Q: The target is the chi subunit of DNA polymerase III from a gammaproteobacterium. Its site mixes greasy helix and strand side chains with lysines and glutamates. How does a nanobody cover the first kind without stranding the charges of the second?

The target: MIFYYLISKLKKIAFFYILNDINQYRNNICQVIKQYYKKEYKIVVVANSDDLIEEIDNELWKFEQISFIPHTTYKKLDSTAPIIICKKNQIPENLVNSEFEILINLSDDFPKDYERYKIIIEFVLPDENMKKKSRDHYIMYKKNNFETIHEKILANG

The starting nanobody: EVQLQESGGGLVQAGGSLRLSCAASGSISRYLAMGWYRQAPGKQREVVAVITLGGSTVYVDSVKGRFTISRDNAKNTVYLQMNSLKPEDTAVYYCNVVNLRGIVEGEWGKGTLVTVSS

Predicted structure:
């Protein structure tokens, strides 16, 4: 029995990272990207707006002084990049293959392609409307047999 | 990184039970999963059971229904309850931290020997 085969039978995971301070949002997104990139995962990041994509892109270049995290946006597609940052309706299906096991969902929508990923990451923002959206997503992940985990902000430990 | 110490092994007759413990030097909550493994004489180390941070479990077919993996985050410990033991379960048992791609991320300990006599 191969080791990977047994692990592949585990439930997929939906992580809900709880943010106390909205000002730390972009930094925490980058820390999560770094954490999984260092473990050699390939990541899709889906955002609502070009503004957020640009902020994450800029933050990734500045996140570590001497460390660059290779990534591409939908505007400059690189078929070898381990991190793809795009809007919901612009996921490059020809580049997102089975090696992309992680979705970071920064959009307001429940992801249409949720079954593709082993790990889906959501951020719970402190606003009550955003908390309600996170609860709705939580219910949908549970309905679809995901293991759900709530975690306090990574930057503080 | 994280150091792991296995205990609870011993000599037991077939049909008996043992409870293995895995104490970790660092927080196991930083890892997505913990696994129990075993290595029989002359064989390669193989996975037995895995438990995720959220409590989901998987088992190899040969131990399903007989073994139960569990975790106690407050004690930073993972357990393997082994019931209805068979001579085929004789092995050195190890625990480790593992990611969801099946890659072990910690240092292997010395293990704990389980001998099941017929």
């Amino acid at each position: 029995m191969i080791f990977y085969y047994l692990i592949s039978k585990l439930k997929k995971i939906a992580f809900f990272y709880i943010l106390n301070d909205i000002n730390q949002y972009r930094n925490n997104i980058c820390q999560v990207i770094k954490q999984y990139y260092k473990k050699e995962y390939k990541i899709v990041v889906v955002a609502n707006s070009d503004d957020l994509i640009e902020e994450i892109d800029n933050e990734l270049w500045k996140f570590e002084q001497i460390s660059f995290i290779p990534h591409t946006t939908y505007k400059k597609l690189d078929s070898t990049a381990p991190i793809i940052i795009c809007k919901k309706n612009q996921i490059p299906e020809n580049l997102v293959n089975s090696e992309f096991e992680i979705l970071i969902n920064l959009s307001d929508d429940f992801p249409k392609d949720y079954e593709r990923y082993k790990i889906i990451i959501e951020f719970v923002l402190p606003d009550e409307n955003m908390k309600k959206k996170s609860r709705d997503h939580y219910i949908m992940y549970k309905k679809n047999n995901f293991e759900t985990i709530h975690e306090k902000i990574l930057a503080n430990g | 990184e994280v150091q792991l110490q296995e205990s609870g092994g011993g000599l037991v007759q077939a049909g008996g039970s043992l409870r293995l413990s895995c104490a970790a030097s660092g927080s196991i909550s930083r890892y997505l999963a913990m696994g129990w493994y075993r290595q029989a004489p002359g064989k390669q180390r193989e996975v037995v059971a895995v438990i995720t941070l959220g409590g989901s479990t998987v088992y190899v077919d040969s131990v399903k229904g007989r073994f139960t993996i569990s975790r106690d985050n407050a004690k930073n410990t993972v357990y393997l309850q082994m019931n209805s033991l068979k001579p085929e379960d004789t092995a050195v048992y190890y625990c480790n931290v593992v990611n969801l791609r099946g890659i072990v991320e910690g240092e292997w300990g010395k293990g704990t020997l389980v001998t099941v006599s017929s």

A: Compare each design with the template, meaning the best so far. The complexes are models, and the binding outcomes are predicted from them, not measured. Numbering runs sequentially along each chain, without an antibody scheme.

Q: E105L replaces a CDR3 glutamate that forms a salt bridge with target K39. Is that a gain or a loss for binding?

A: A predicted loss, so the starting template stays. The model gives no reliable placement, which leaves the missing charge pair as only a possible reason.

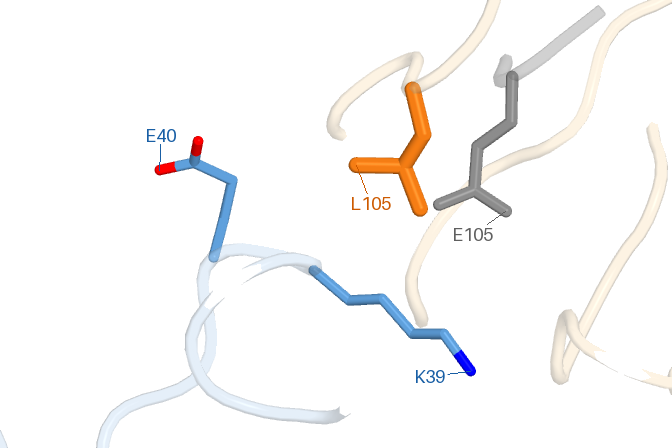
E105L beside target K39 and E40, with the old side chain gray, the new one orange and target residues blue. These views use one predicted model apiece and draw its polar contacts as dashes; some don't hold up in repeat predictions, and the text doesn't count them.

Q: In CDR2, L53 rests on target I149. Does L53I enhance affinity over the template?

A: Yes, predicted affinity rises, and this becomes the template. I53 reaches target F15 as well as I149, and the binder's G55 backbone hydrogen-bonds to target E147. Branching nearer the backbone may suit these strands.

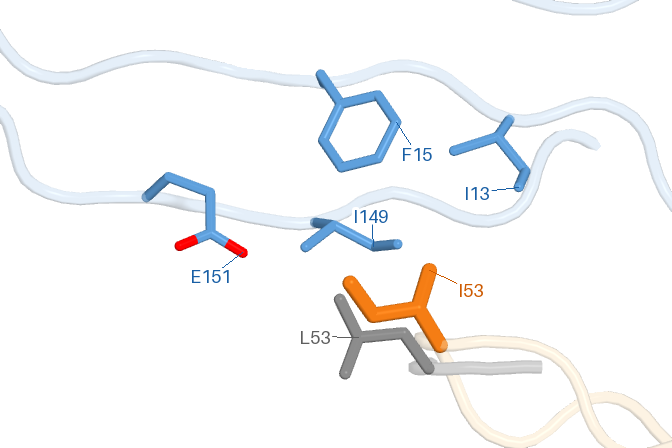
L53I with target I13, F15, I149 and E151.

Q: CDR1's A33 has no steady contact, and binder E105 now only grazes target K39. Does A33L with E105L weaken or strengthen the grip?

A: It strengthens the modelled grip, and both are kept. L33 brushes target F3, I7 and L10, while L105 lies against target K39. Binder Y31, D61 and V98 gain contacts with target K39, K9 and F3, respectively. Added nonpolar coverage may help, but neither replacement is isolated on this template.

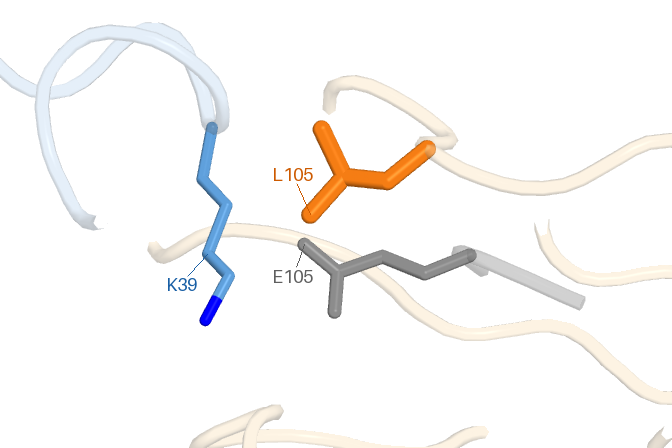
E105L next to target K39.

Q: Binder L105 leans on target K39. Would I regret ordering L105Y?

A: Probably; predicted binding gets worse. Tyrosine hydrogen-bonds to target E40 and the K39 backbone, but binder Y31 leaves K39, D61 loses its salt bridge and R101 its bond to the target's E40 backbone. The ring may unsettle its neighbours.

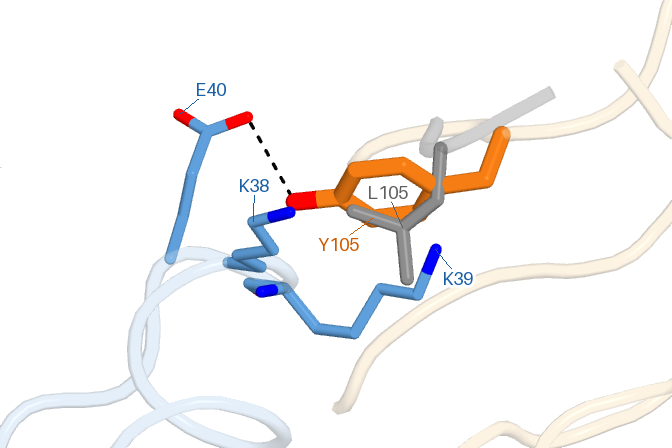
L105Y with target K38, K39 and E40.

Q: CDR1's L32 sits among target F15, Y36, Y41 and I119. Is L32Y a gain or a loss?

A: A loss, by the prediction. Y32 contacts target I13 and I119 but none of those aromatic residues, suggesting that a rigid, polar-tipped ring fits less well than leucine.

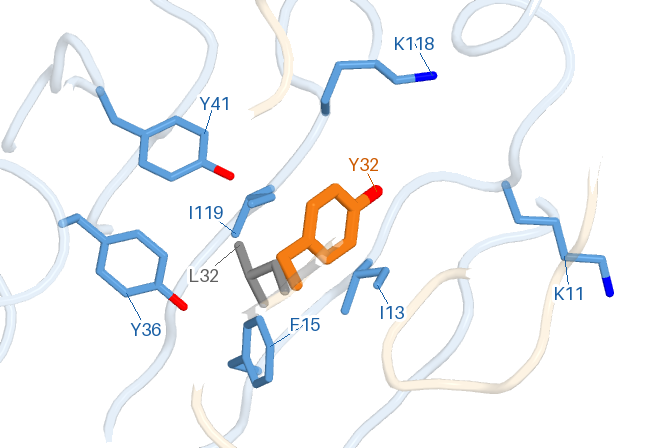
L32Y amid target I13, F15, Y36, Y41 and I119.

Q: L32T changes that same leucine, and comes with Y59L, at a CDR2 residue that skims target L6. Is affinity enhanced?

A: No, computed affinity is diminished. T32 hydrogen-bonds to target Y41 and keeps I119 but gives up F15 and Y36, while L59 stays marginal. Lost hydrophobic coverage is plausible, though the two effects cannot be separated.

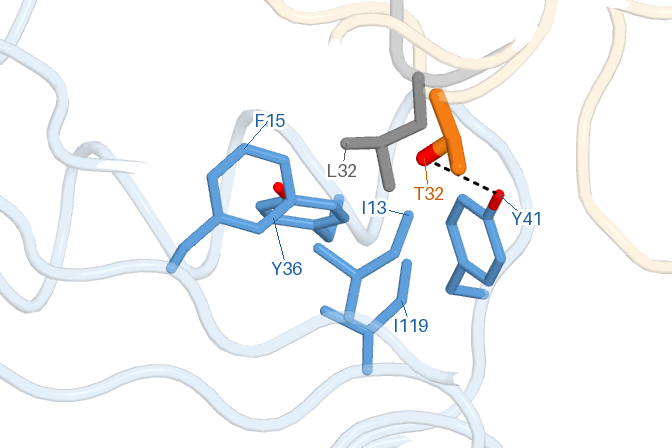
L32T amid target F15, Y36, Y41 and I119.

Q: CDR3's G102 hardly reaches target F3. Does G102N weaken or strengthen the grip?

A: Neither; the predicted grip is essentially unchanged, and the template stays. Asparagine settles against F3, while binder D61 loses its salt bridge to target K9. These may offset each other.

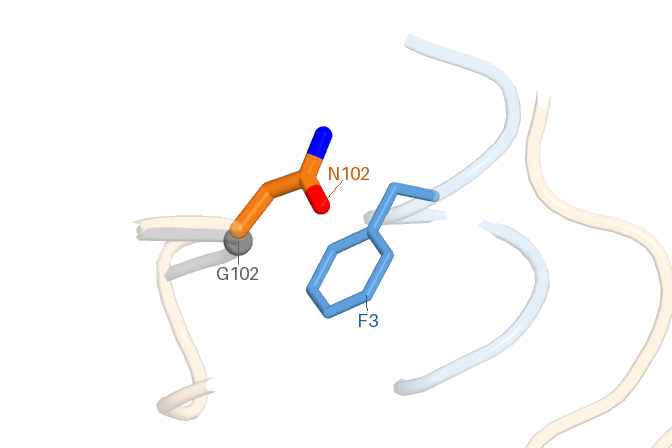
G102N beside target F3.

Q: CDR2's G54 lightly touches target E147 and I149, as binder G102 does target F3. Would I regret ordering G54Y with G102W?

A: Probably; predicted binding gets far worse. No dependable arrangement emerges, so new contacts cannot be read. Large rings in place of glycines could crowd the interface or distort either loop.

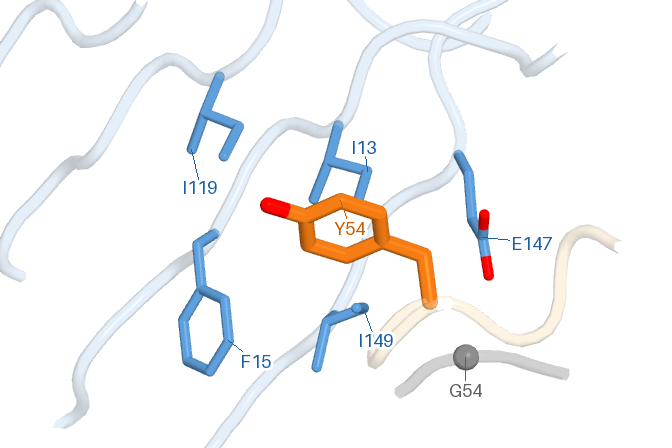
G54Y, laid onto the earlier design's pose, with target F15, E147 and I149.

Q: T57 in CDR2 just grazes target L10. Is T57A a gain or a loss?

A: A predicted gain, and it joins the template. Alanine grazes L10 too, and far along the chain binder R101 picks up target E99. The local contacts don't explain the improvement.

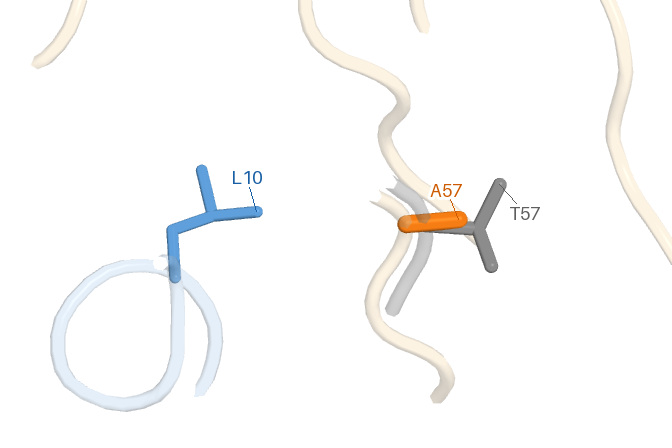
T57A near target L10.

Q: Its neighbour V58 contacts L6, K9 and L10 of the target. Does V58A show enhanced affinity?

A: Yes, enhanced in the prediction, so it is carried forward. A58 keeps L6 and L10, binder V50 gains L10, and binder S56 trades its bond to target E147 for one to the K11 backbone. Binder I53 loses target F15. A smaller side chain may let CDR2 settle better along the helix.

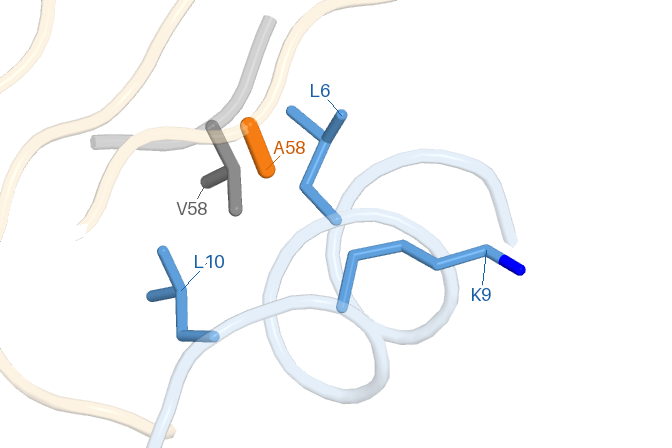
V58A against target L6, K9 and L10.

Q: The binder's G54 backbone now hydrogen-bonds to target E147. What does G54H do to the grip?

A: It greatly weakens the modelled grip. Histidine meets target I149, but the backbone bond goes, binder T52 loses target I13 and E147, and binder I53 loses I149. A side chain here seems to displace the turn.

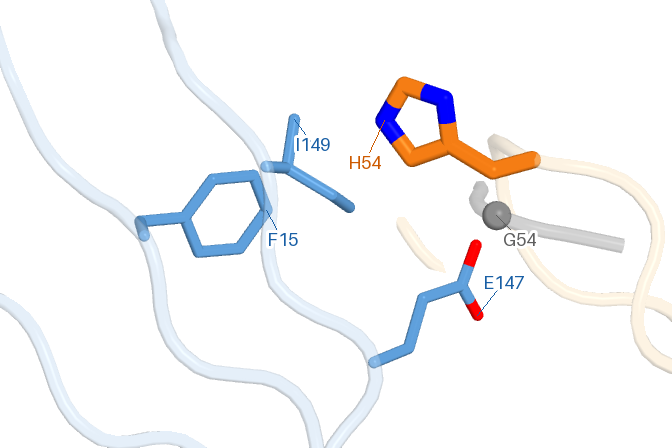
G54H with target F15, E147 and I149.

Q: In CDR1, Y31 rests on target K39 and L33 on target F3. Is Y31H with L33P an order I'd regret?

A: Probably; binding is expected to worsen. H31 hydrogen-bonds to target E151 instead, P33 only skims target Y41, and binder L32 leaves target F15 and Y36. Proline's constrained backbone may reshape the loop, though histidine could contribute.

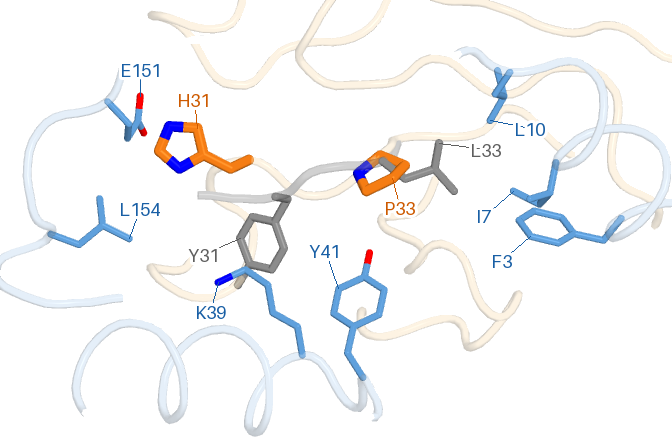
Y31H and L33P with target F3, K39, Y41 and E151.

Q: CDR3's L100 nestles among target I7, Y41, E101, K118 and I119. Is L100I a gain or a loss?

A: Seemingly neither; the prediction is a wash, and leucine stays. Isoleucine keeps those partners and adds a backbone hydrogen bond to Y41. This pocket apparently accepts either isomer.

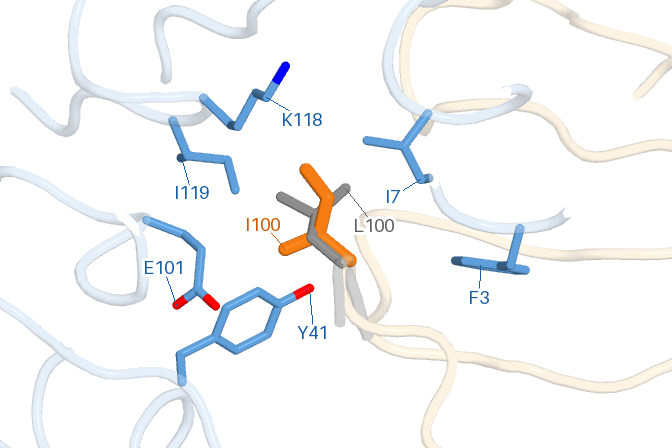
L100I among target I7, Y41, E101, K118 and I119.

Q: G54N replaces the binder glycine whose backbone bonds to target E147. Is affinity enhanced?

A: No, predicted affinity is diminished. Asparagine bonds to E147 and touches target I149, yet binder S56 loses target K11. Together with histidine, this suggests the turn needs glycine's small size or backbone freedom.

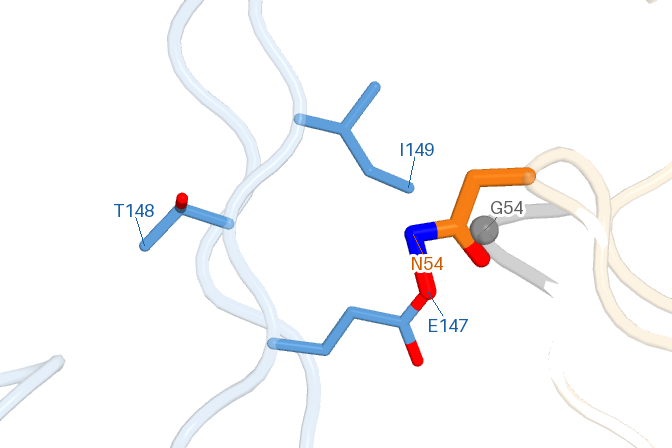
G54N beside target E147, T148 and I149.

Q: Binder Y59 brushes target Y5 and L6, and binder L100 occupies the pocket by target Y41. Does Y59L with L100M weaken or strengthen the grip?

A: It strengthens the computed grip, and both enter the template. L59 hardly meets L6, and M100 keeps the pocket contacts except target K118. Binder L32 gains target I13, and binder L33 gains target I7. Flexible methionine may ease the fit, but the credit belongs to the pair.

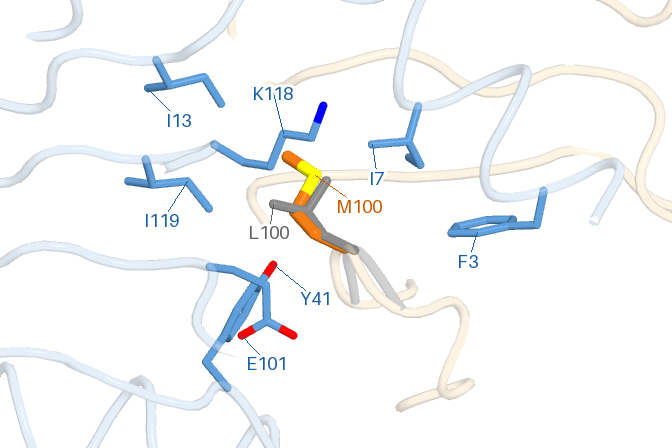
L100M among target I7, Y41, E101, K118 and I119.

Q: CDR3's R101 forms a salt bridge with target E101, touches E99 and bonds to the E40 backbone. Binder L105 lies on target K39. Would I regret R101G with L105Q?

A: Probably; modelled binding gets worse. G101 offers only a backbone hydrogen bond to target E101, while Q105 still meets K39 and bonds to its backbone. Removing a positive charge beside glutamates is a likely cost, though not an isolated one.

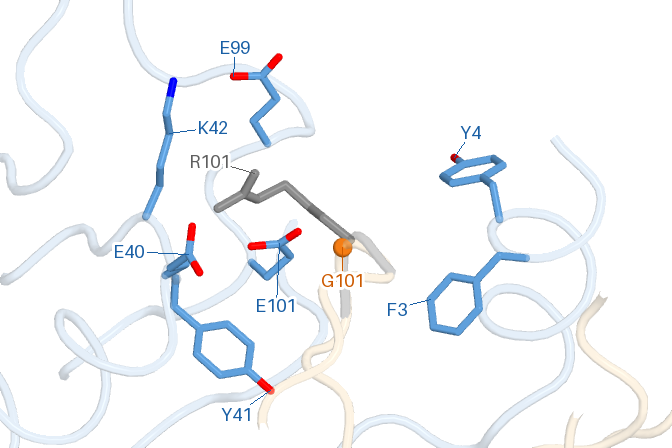
R101G with target E40, Y41, E99 and E101.

Q: Binder L33 now sits against target I7. Is L33G a gain or a loss?

A: A large predicted loss. Glycine makes no steady contact, binder V98 loses target F3, and binder N99 loses its bond to the target's E40 backbone. Leucine probably both fills space and supports CDR3.

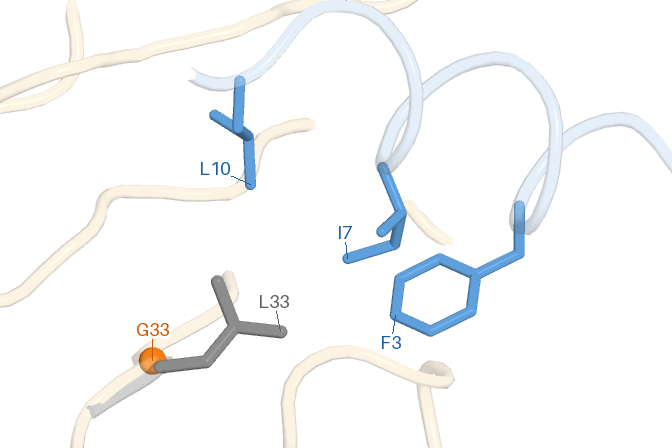
L33G near target F3, I7 and L10.

Q: Binder N99 bonds to the backbone of target K39 and E40 and rests on Y41, next to binder M100 in its pocket. Does N99G with M100L enhance affinity?

A: No, predicted affinity is sharply diminished. G99 loses those bonds and merely skims target F3 and Y41, while L100 resumes its former contacts. Since earlier templates carry that leucine, suspicion falls mainly on N99G, without proof.

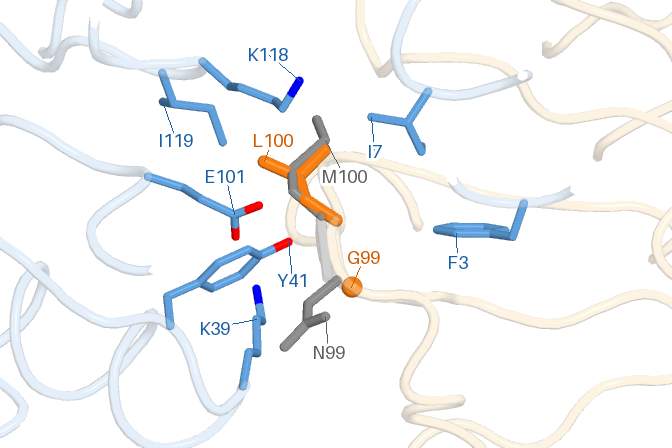
N99G and M100L with target F3, I7, K39, Y41 and I119.

Q: Which design is best overall?

A: The one carrying A33L, L53I, T57A, V58A, Y59L, L100M and E105L. It is predicted to bind far better than the start, with a confidently modelled interface.

Its sequence: EVQLQESGGGLVQAGGSLRLSCAASGSISRYLLMGWYRQAPGKQREVVAVITIGGSAALVDSVKGRFTISRDNAKNTVYLQMNSLKPEDTAVYYCNVVNMRGIVLGEWGKGTLVTVSS

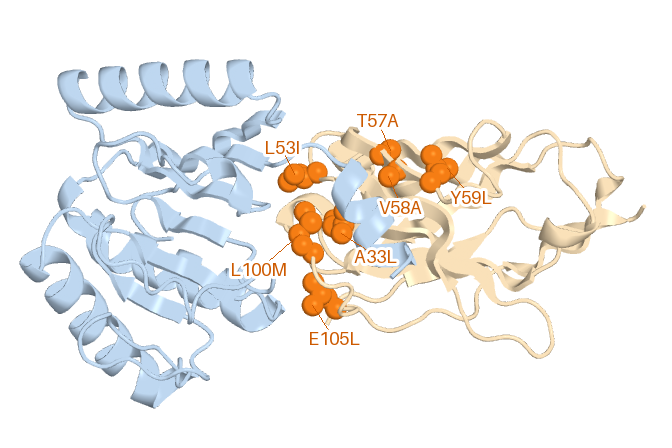
The whole final complex, with the target pale blue, the binder pale orange and side chains that differ from the start as orange spheres.

Q: What does this target want from a binder?

A: The predictions favor aliphatic side chains over its greasy surface: binder L32 against target I13, F15, Y36 and I119, binder L33 against target I7, and binder I53 against target I149. The pocket by target Y41 accepts leucine, isoleucine or methionine at binder position 100, with methionine favored in company with L59.

In CDR2 they favor small residues: alanine at 57 and 58, near target L10, and glycine at 54, which joins binder T52 in bonding to target E147. At the polar edge, they favor keeping binder N99 for its bonds to the target backbone, R101 beside the target's glutamates and L105 along target K39, though much of that evidence comes from paired replacements.

They disfavor added bulk at binder position 54, tyrosine at 32 or 105, and glycine at 33. A new hydrogen bond is a poor trade in these models when it comes at the expense of the surrounding contacts.